Stepwise mutation of a minibinder against thioredoxin

The target was thioredoxin, with the sequence: MVAEISDQDFDVEVLKSDLPVLVDFWAPWCQPCLQLAPTLEVMATKLKGKIKIVKMDVEENTDNPSKLGIRSIPTLMIFKNGKLSATKIGSLPDGALLEWIEKSISGS

The starting minibinder had the sequence: SRVEKTLGAARLLFMIIPEESFPERVRNMNKVRQEALLAYIERLLRKLENIKVKEPEEEKERKAHIARLRNYLRIMEEVKRAQ

Here is the predicted structure of the unmutated complex.
């Protein structure tokens, strides 16, 4: 399912991953984040083997969100080959989210 | 460092929920989310109150963050009473 990662895990789990990685920046007090979470679980199942989906709690982890310039949540970032490839601020309807992820995977 | 992480956490919260929008944002949260935010703000306040800051500019920032978080708590109480 969607694994929680920490600032300590970020390099190995995101930057050094063999697959593209979608990172969901969230917090327990963020209602839109919680509403998005089930959709991301579905996407993780649908896209298994094509993209790794993880989440990072900005309450417990501040280094990477600050370095990446996170200014609102939810924010979704896709990393490919250790580089930030795409950013989406806010939530999307399920269809639009799937489309955005698939486009981001297939683009350079 | 612990000082950098704690000051950074406060800066991030204020970036995500700026003071001017804080009352409306809290009013639009359900009670479970309000309680989670309250718990977080209280933990952050405790961390800020307990860190030892050597640099004068960081101490000024620490005090400013404490004052702003206390204002956030006051706003949350007002919202709770209005509900």

All structures and outcomes described here were predicted by computation, and none was measured in an experiment.

The first step changed Arg43 to Glu in helix 3 of the starting design, which served as the reference. The arginine had formed salt bridges with target Glu59 and Glu60. The predicted effect of the mutation was much weaker binding. The variant could not be placed reliably on the target, probably because reversing the charge turned attraction to this acidic loop into repulsion.

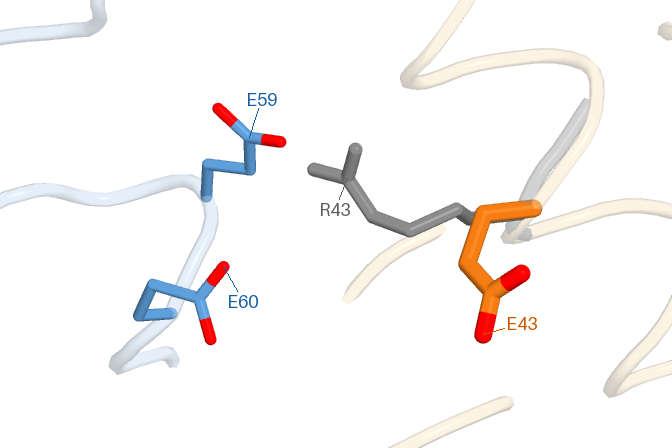
Arg43 to Glu, superposed on the reference pose near target Glu59 and Glu60, with the old side chain in gray, the new one in orange and target residues in blue. Throughout, dashed lines are the polar contacts of just the one model drawn; the text follows the consensus of the predictions, so the two can differ.

Step 2 changed Arg43 to Val, offering the same glutamates a short, nonpolar side chain. Against the target, this variant was predicted to perform worse than the reference, and its binding mode was uncertain. Valine carries no charge to repel the loop, so losing the salt bridges may have been costly in itself.

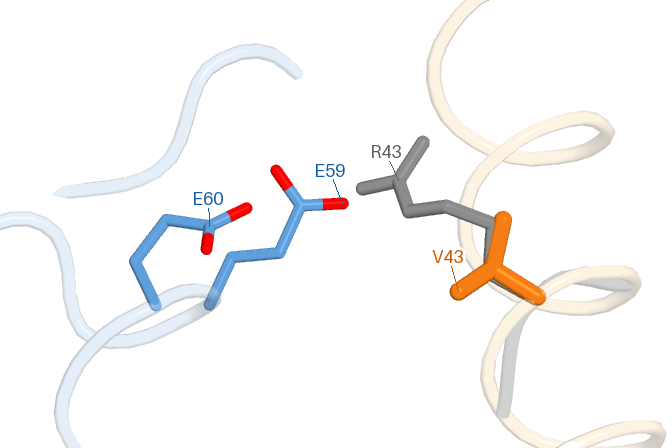
Arg43 to Val, with target Glu59 and Glu60.

Step 3 changed Arg33 to Lys in helix 3. The arginine had hydrogen-bonded to the backbone of target Pro28 and rested against Trp29, Gln31 and Leu34. Following the mutation, the modelled complex showed impaired binding and had no well-defined arrangement. Since lysine kept the positive charge, side-chain shape and hydrogen-bond geometry probably mattered more here than charge.

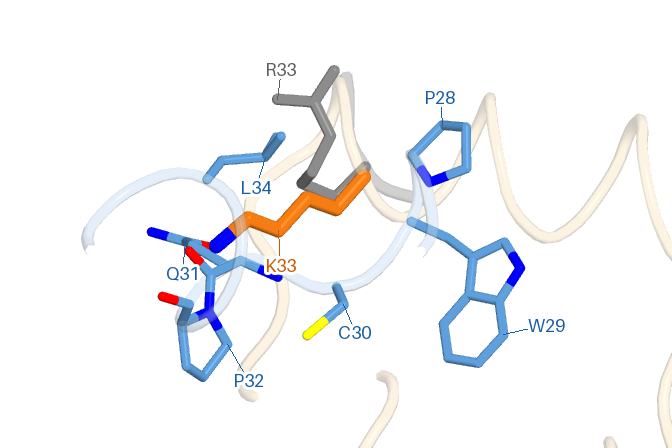
Arg33 to Lys, superposed on the reference pose near target Pro28, Trp29, Gln31 and Leu34.

Step 4 changed Leu13 to Gln in helix 1, where the leucine had lain against target Trp29. Binding was predicted to become much weaker as a result. No dependable contacts could be assigned to the glutamine, but its polar amide was presumably a poor substitute for a hydrocarbon surface beside the indole ring.

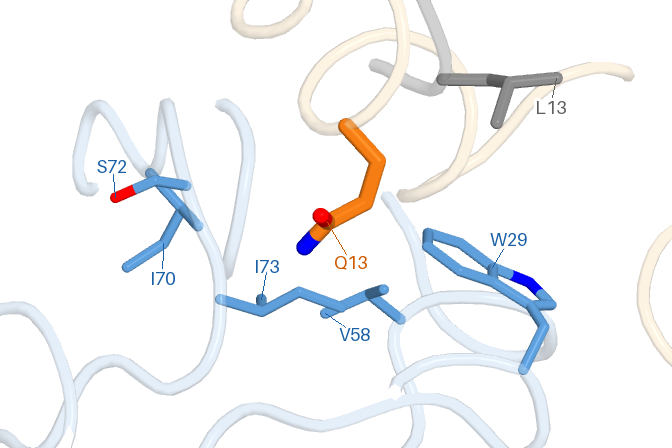
Leu13 to Gln, overlaid on the reference pose near target Trp29, Val58, Ile70 and Ile73.

Step 5 changed Ile17 to Arg in the loop after helix 1, another position in contact with target Trp29. In the predictions this variant performed far worse than the reference, and its position on the target was unresolved. A long, charged side chain was probably hard to accommodate among the nonpolar residues surrounding the tryptophan.

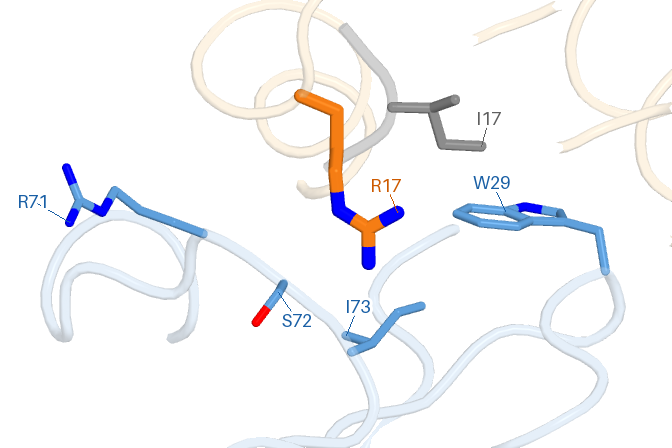
Ile17 to Arg, overlaid on the reference pose near target Trp29, Arg71, Ser72 and Ile73.

Step 6 changed Ile16 to Val in helix 1. The isoleucine had touched both Trp29 and Ile73 of the target. After this mutation, the complex showed reduced predicted binding, and no trustworthy bound structure emerged. Valine keeps the branching of isoleucine but is one carbon smaller, so it may have been too short to bridge these target residues.

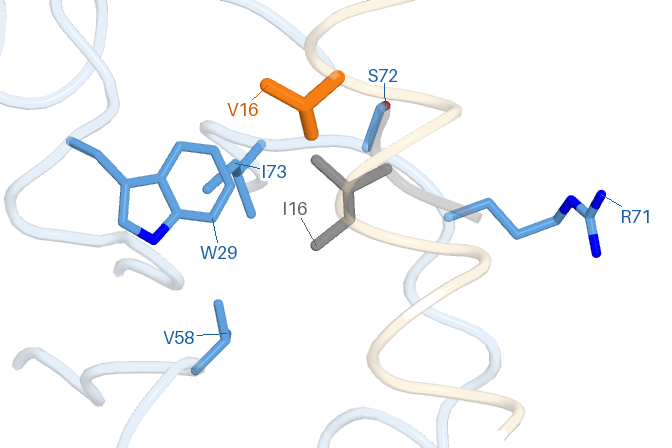
Ile16 to Val, with target Trp29, Val58, Arg71, Ser72 and Ile73.

Step 7 changed Ala9 to Ile in helix 1, where the alanine had only grazed target Thr62. The expected effect was a large loss of binding strength. The variant had no reliable placement from which to read a cause. One possibility was that the site lacked room for a bulky, branched residue, either against the target or within the binder.

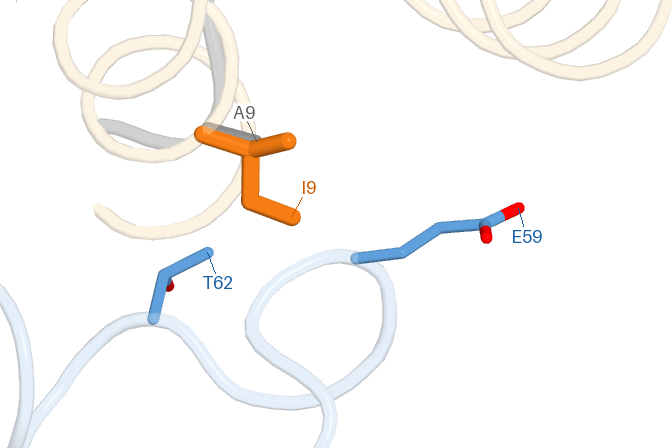
Ala9 to Ile, superposed on the reference pose near target Glu59 and Thr62.

Step 8 changed Leu12 to Ile, also in helix 1. The leucine had made light contact with target Val58, Thr62, Pro65 and Ile70. Against the target, the computed performance of this variant fell below that of the reference, and its orientation was uncertain. The residues are isomers, which pointed to shape: branching next to the backbone may have suited the helix or the target surface less well.

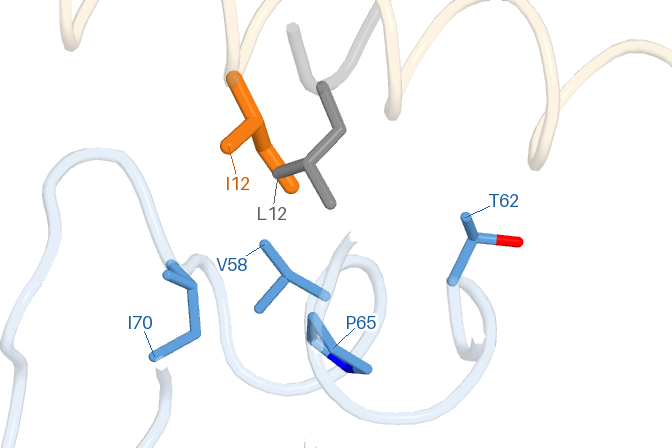
Leu12 to Ile, with target Val58, Thr62, Pro65 and Ile70.

Step 9 changed Lys5 to His, early in helix 1, where the lysine had brushed target Thr62 and Asp63. Following the mutation, the modelled complex showed essentially unchanged binding, and the starting design remained the reference. The histidine lay just within reach of target Glu60 and Thr62, while binder Ile16 gained a contact with target Ser72. Such a peripheral position probably contributed little with either side chain.

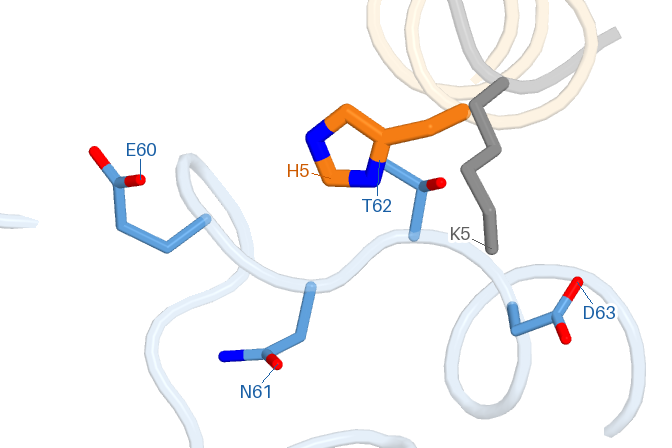
Lys5 to His, with target Glu60, Asn61, Thr62 and Asp63.

Step 10 changed Arg43 to His, replacing the salt-bridge partner of target Glu59 and Glu60. The predicted effect was weaker binding, with no clear bound geometry. Histidine is shorter than arginine and mostly uncharged near neutral pH, so it probably supplied neither the reach nor the charge to pair with the glutamates.

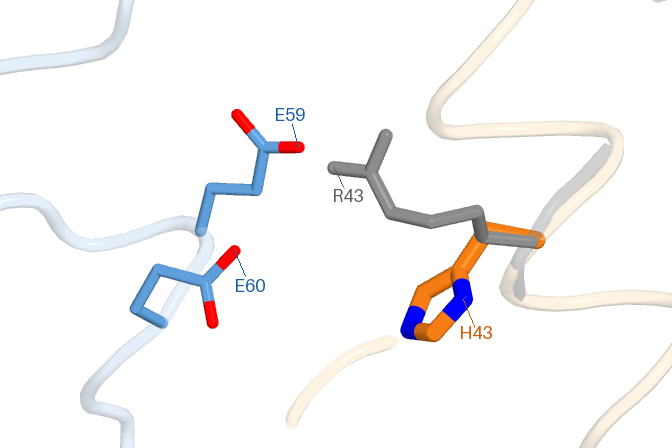
Arg43 to His, overlaid on the reference pose near target Glu59 and Glu60.

Step 11 changed Arg43 to Tyr, setting an aromatic ring where the arginine had met the same acidic loop. This variant was predicted to perform far worse than the reference, and its contacts could not be established. Tyrosine is large and can donate a hydrogen bond, but these properties apparently did not make up for the missing positive charge.

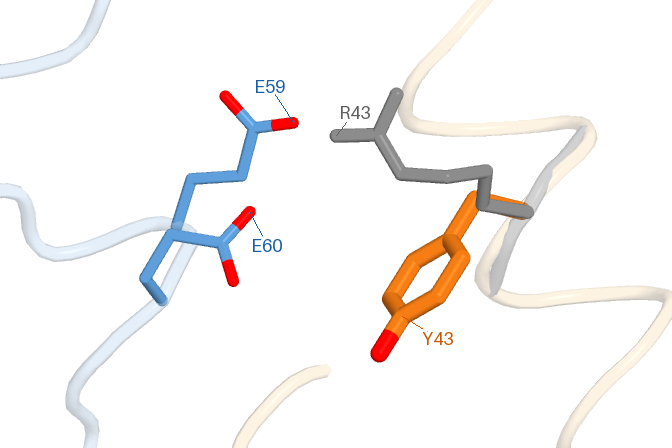
Arg43 to Tyr, superposed on the reference pose near target Glu59 and Glu60.

Step 12 changed Met29 to Arg in the binder loop before helix 3. The methionine had made only glancing contact with target Trp29. With the mutation in place, the complex showed poorer computed binding and no settled arrangement. As at binder position 17, a charge may have been unfavorable so close to the nonpolar packing around the tryptophan.

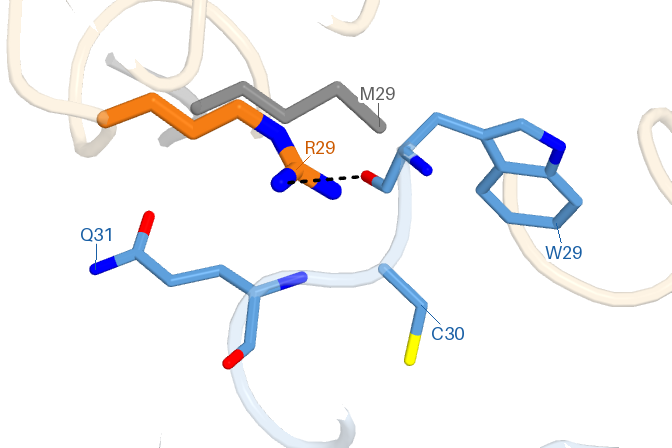
Binder Met29 to Arg, with target Trp29, Cys30 and Gln31.

Step 13 changed Ile17 to Leu, at the loop position where isoleucine had rested on target Trp29. The predicted effect was much stronger binding, and this variant became the reference. Leu17 still lay against the tryptophan, while binder Met29 now packed against it as well and binder Asn30 gained a hydrogen bond to target Gln31. Moving the branch point while keeping the side chain nonpolar may have let the neighboring residues settle closer to the target.

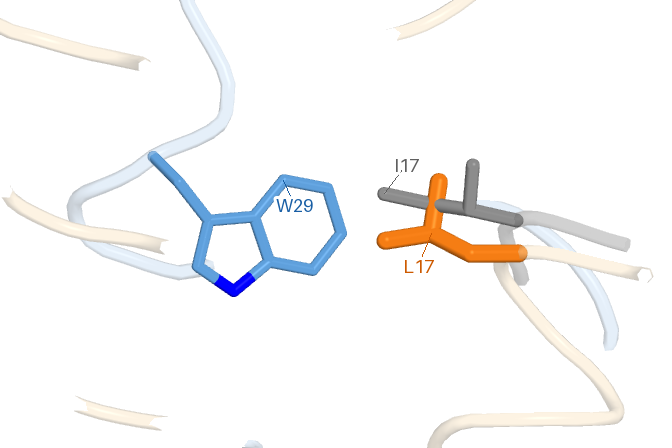
Ile17 to Leu, with target Trp29.

Step 14 changed Met15 to Trp in helix 1 of the Leu17 design. The methionine had lain along target Arg71. Against the target, the variant was predicted to fare far worse than the reference, and it was not kept. Trp15 also contacted Arg71, but the hydrogen bond from binder Asn30 to target Gln31 was lost. The rigid, bulky ring may have shifted the binder enough to disturb another part of the interface.

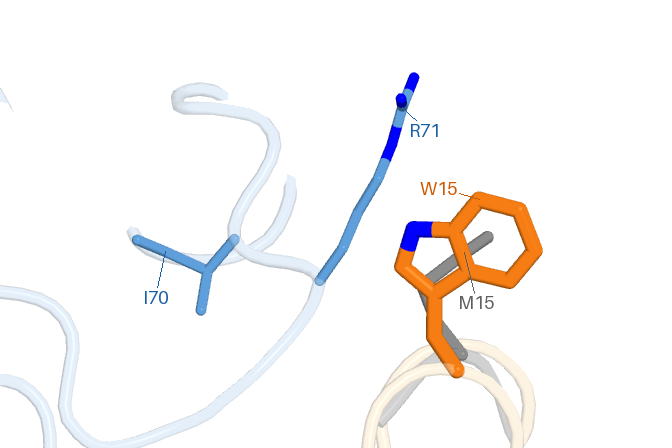
Met15 to Trp, with target Ile70 and Arg71.

Step 15 changed Met15 to Arg, again replacing the methionine beside target Arg71. Following the mutation, the modelled complex showed improved binding, and the design carrying Arg15 and Leu17 became the reference. Arg15 hydrogen-bonded to the backbone of target Pro65, Ser66 and Ile70 and packed against Gly69 and Arg71. Its flexible chain and guanidinium group probably suited the carbonyls exposed where a target helix gave way to a loop, outweighing the nearby like charge of Arg71.

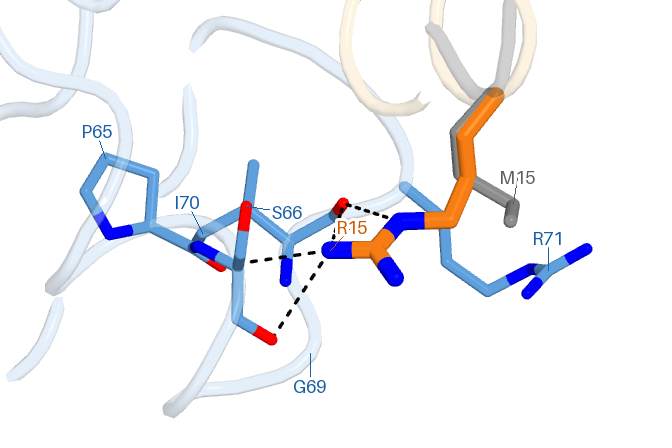
Met15 to Arg, with target Pro65, Ser66, Gly69, Ile70 and Arg71.

Step 16 changed Leu37 to Gly in helix 3, where the leucine had pressed against target Trp29. The expected result was much weaker binding, so Leu37 was retained. The glycine made only marginal contact with the tryptophan. Removing the side chain probably left a gap in the packing around the ring, and the flexibility of glycine may also have loosened the helix.

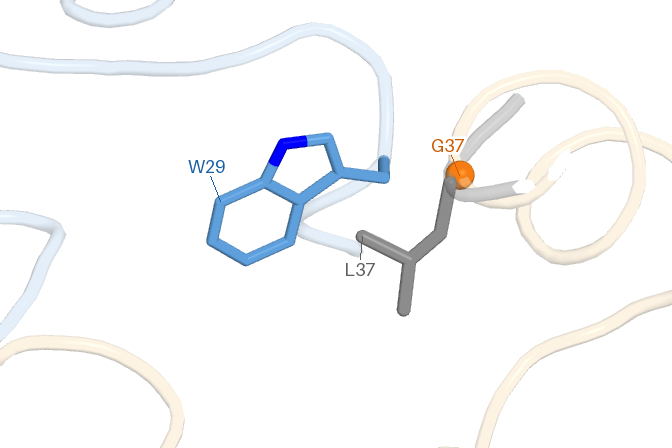
Leu37 to Gly, with target Trp29.

Step 17 changed Arg33 to Ser. In the reference, the arginine had hydrogen-bonded to the backbone of target Pro28 and touched Trp29, Gln31 and Leu34. The variant was predicted to perform better than the reference and replaced it. Ser33 hydrogen-bonded to the backbone of target Trp29 and contacted Trp29 and Gln31, while binder Asn30 gained packing and a backbone hydrogen bond with Gln31. A short polar residue may have allowed a closer approach than either arginine or lysine.

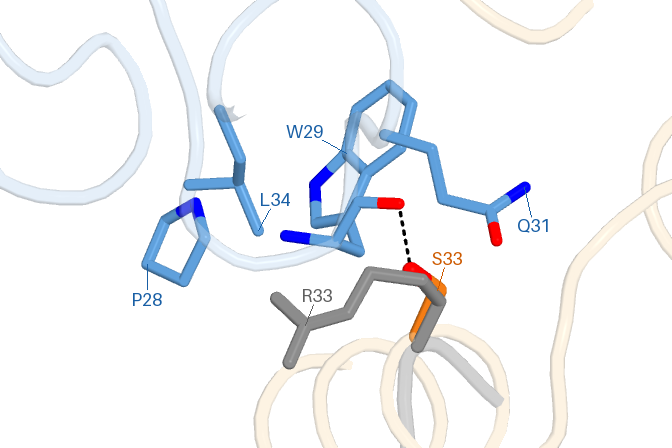
Arg33 to Ser, with target Pro28, Trp29, Gln31 and Leu34.

The best design overall combined Ile17 to Leu, Met15 to Arg and Arg33 to Ser. Its interface was modelled with confidence, and it was predicted to bind far better than the starting design.

Its sequence was: SRVEKTLGAARLLFRILPEESFPERVRNMNKVSQEALLAYIERLLRKLENIKVKEPEEEKERKAHIARLRNYLRIMEEVKRAQ

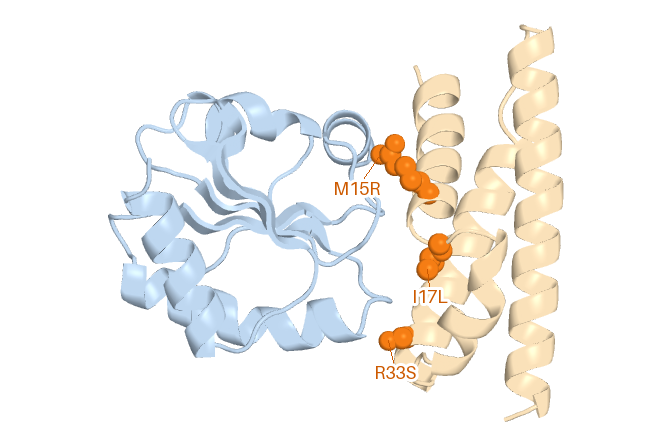
The whole final complex, with the target in pale blue, the binder in pale orange and the side chains that differ from the starting design as orange spheres.

Taken together, the predictions favored a binder that surrounded target Trp29 with closely fitting nonpolar side chains. In the best design these were Ile16, Leu17, Met29, Ala36 and Leu37, and Leu13, which touched the ring in the starting design, was also retained. Shape mattered as well as hydrophobicity: leucine was preferred to isoleucine at binder position 17 and at position 12, which came to rest on target Thr62 and Pro65, while isoleucine was preferred to valine at position 16.

Around this center, the predictions favored polar side chains matched to their partners. Arginine suited binder position 43, where it paired with target Glu59 alongside binder Tyr40, and position 15, where it reached the target backbone at Pro65, Ser66 and Ile70. A small hydrogen-bonding serine suited position 33, with binder Asn30 engaging target Gln31 nearby. The changes to avoid, according to the predictions, were polar or charged residues at binder positions 13, 17 and 29, smaller side chains at 16 and 37, the bulk of isoleucine at 9 or tryptophan at 15, lysine at 33, and loss or reversal of the positive charge at 43.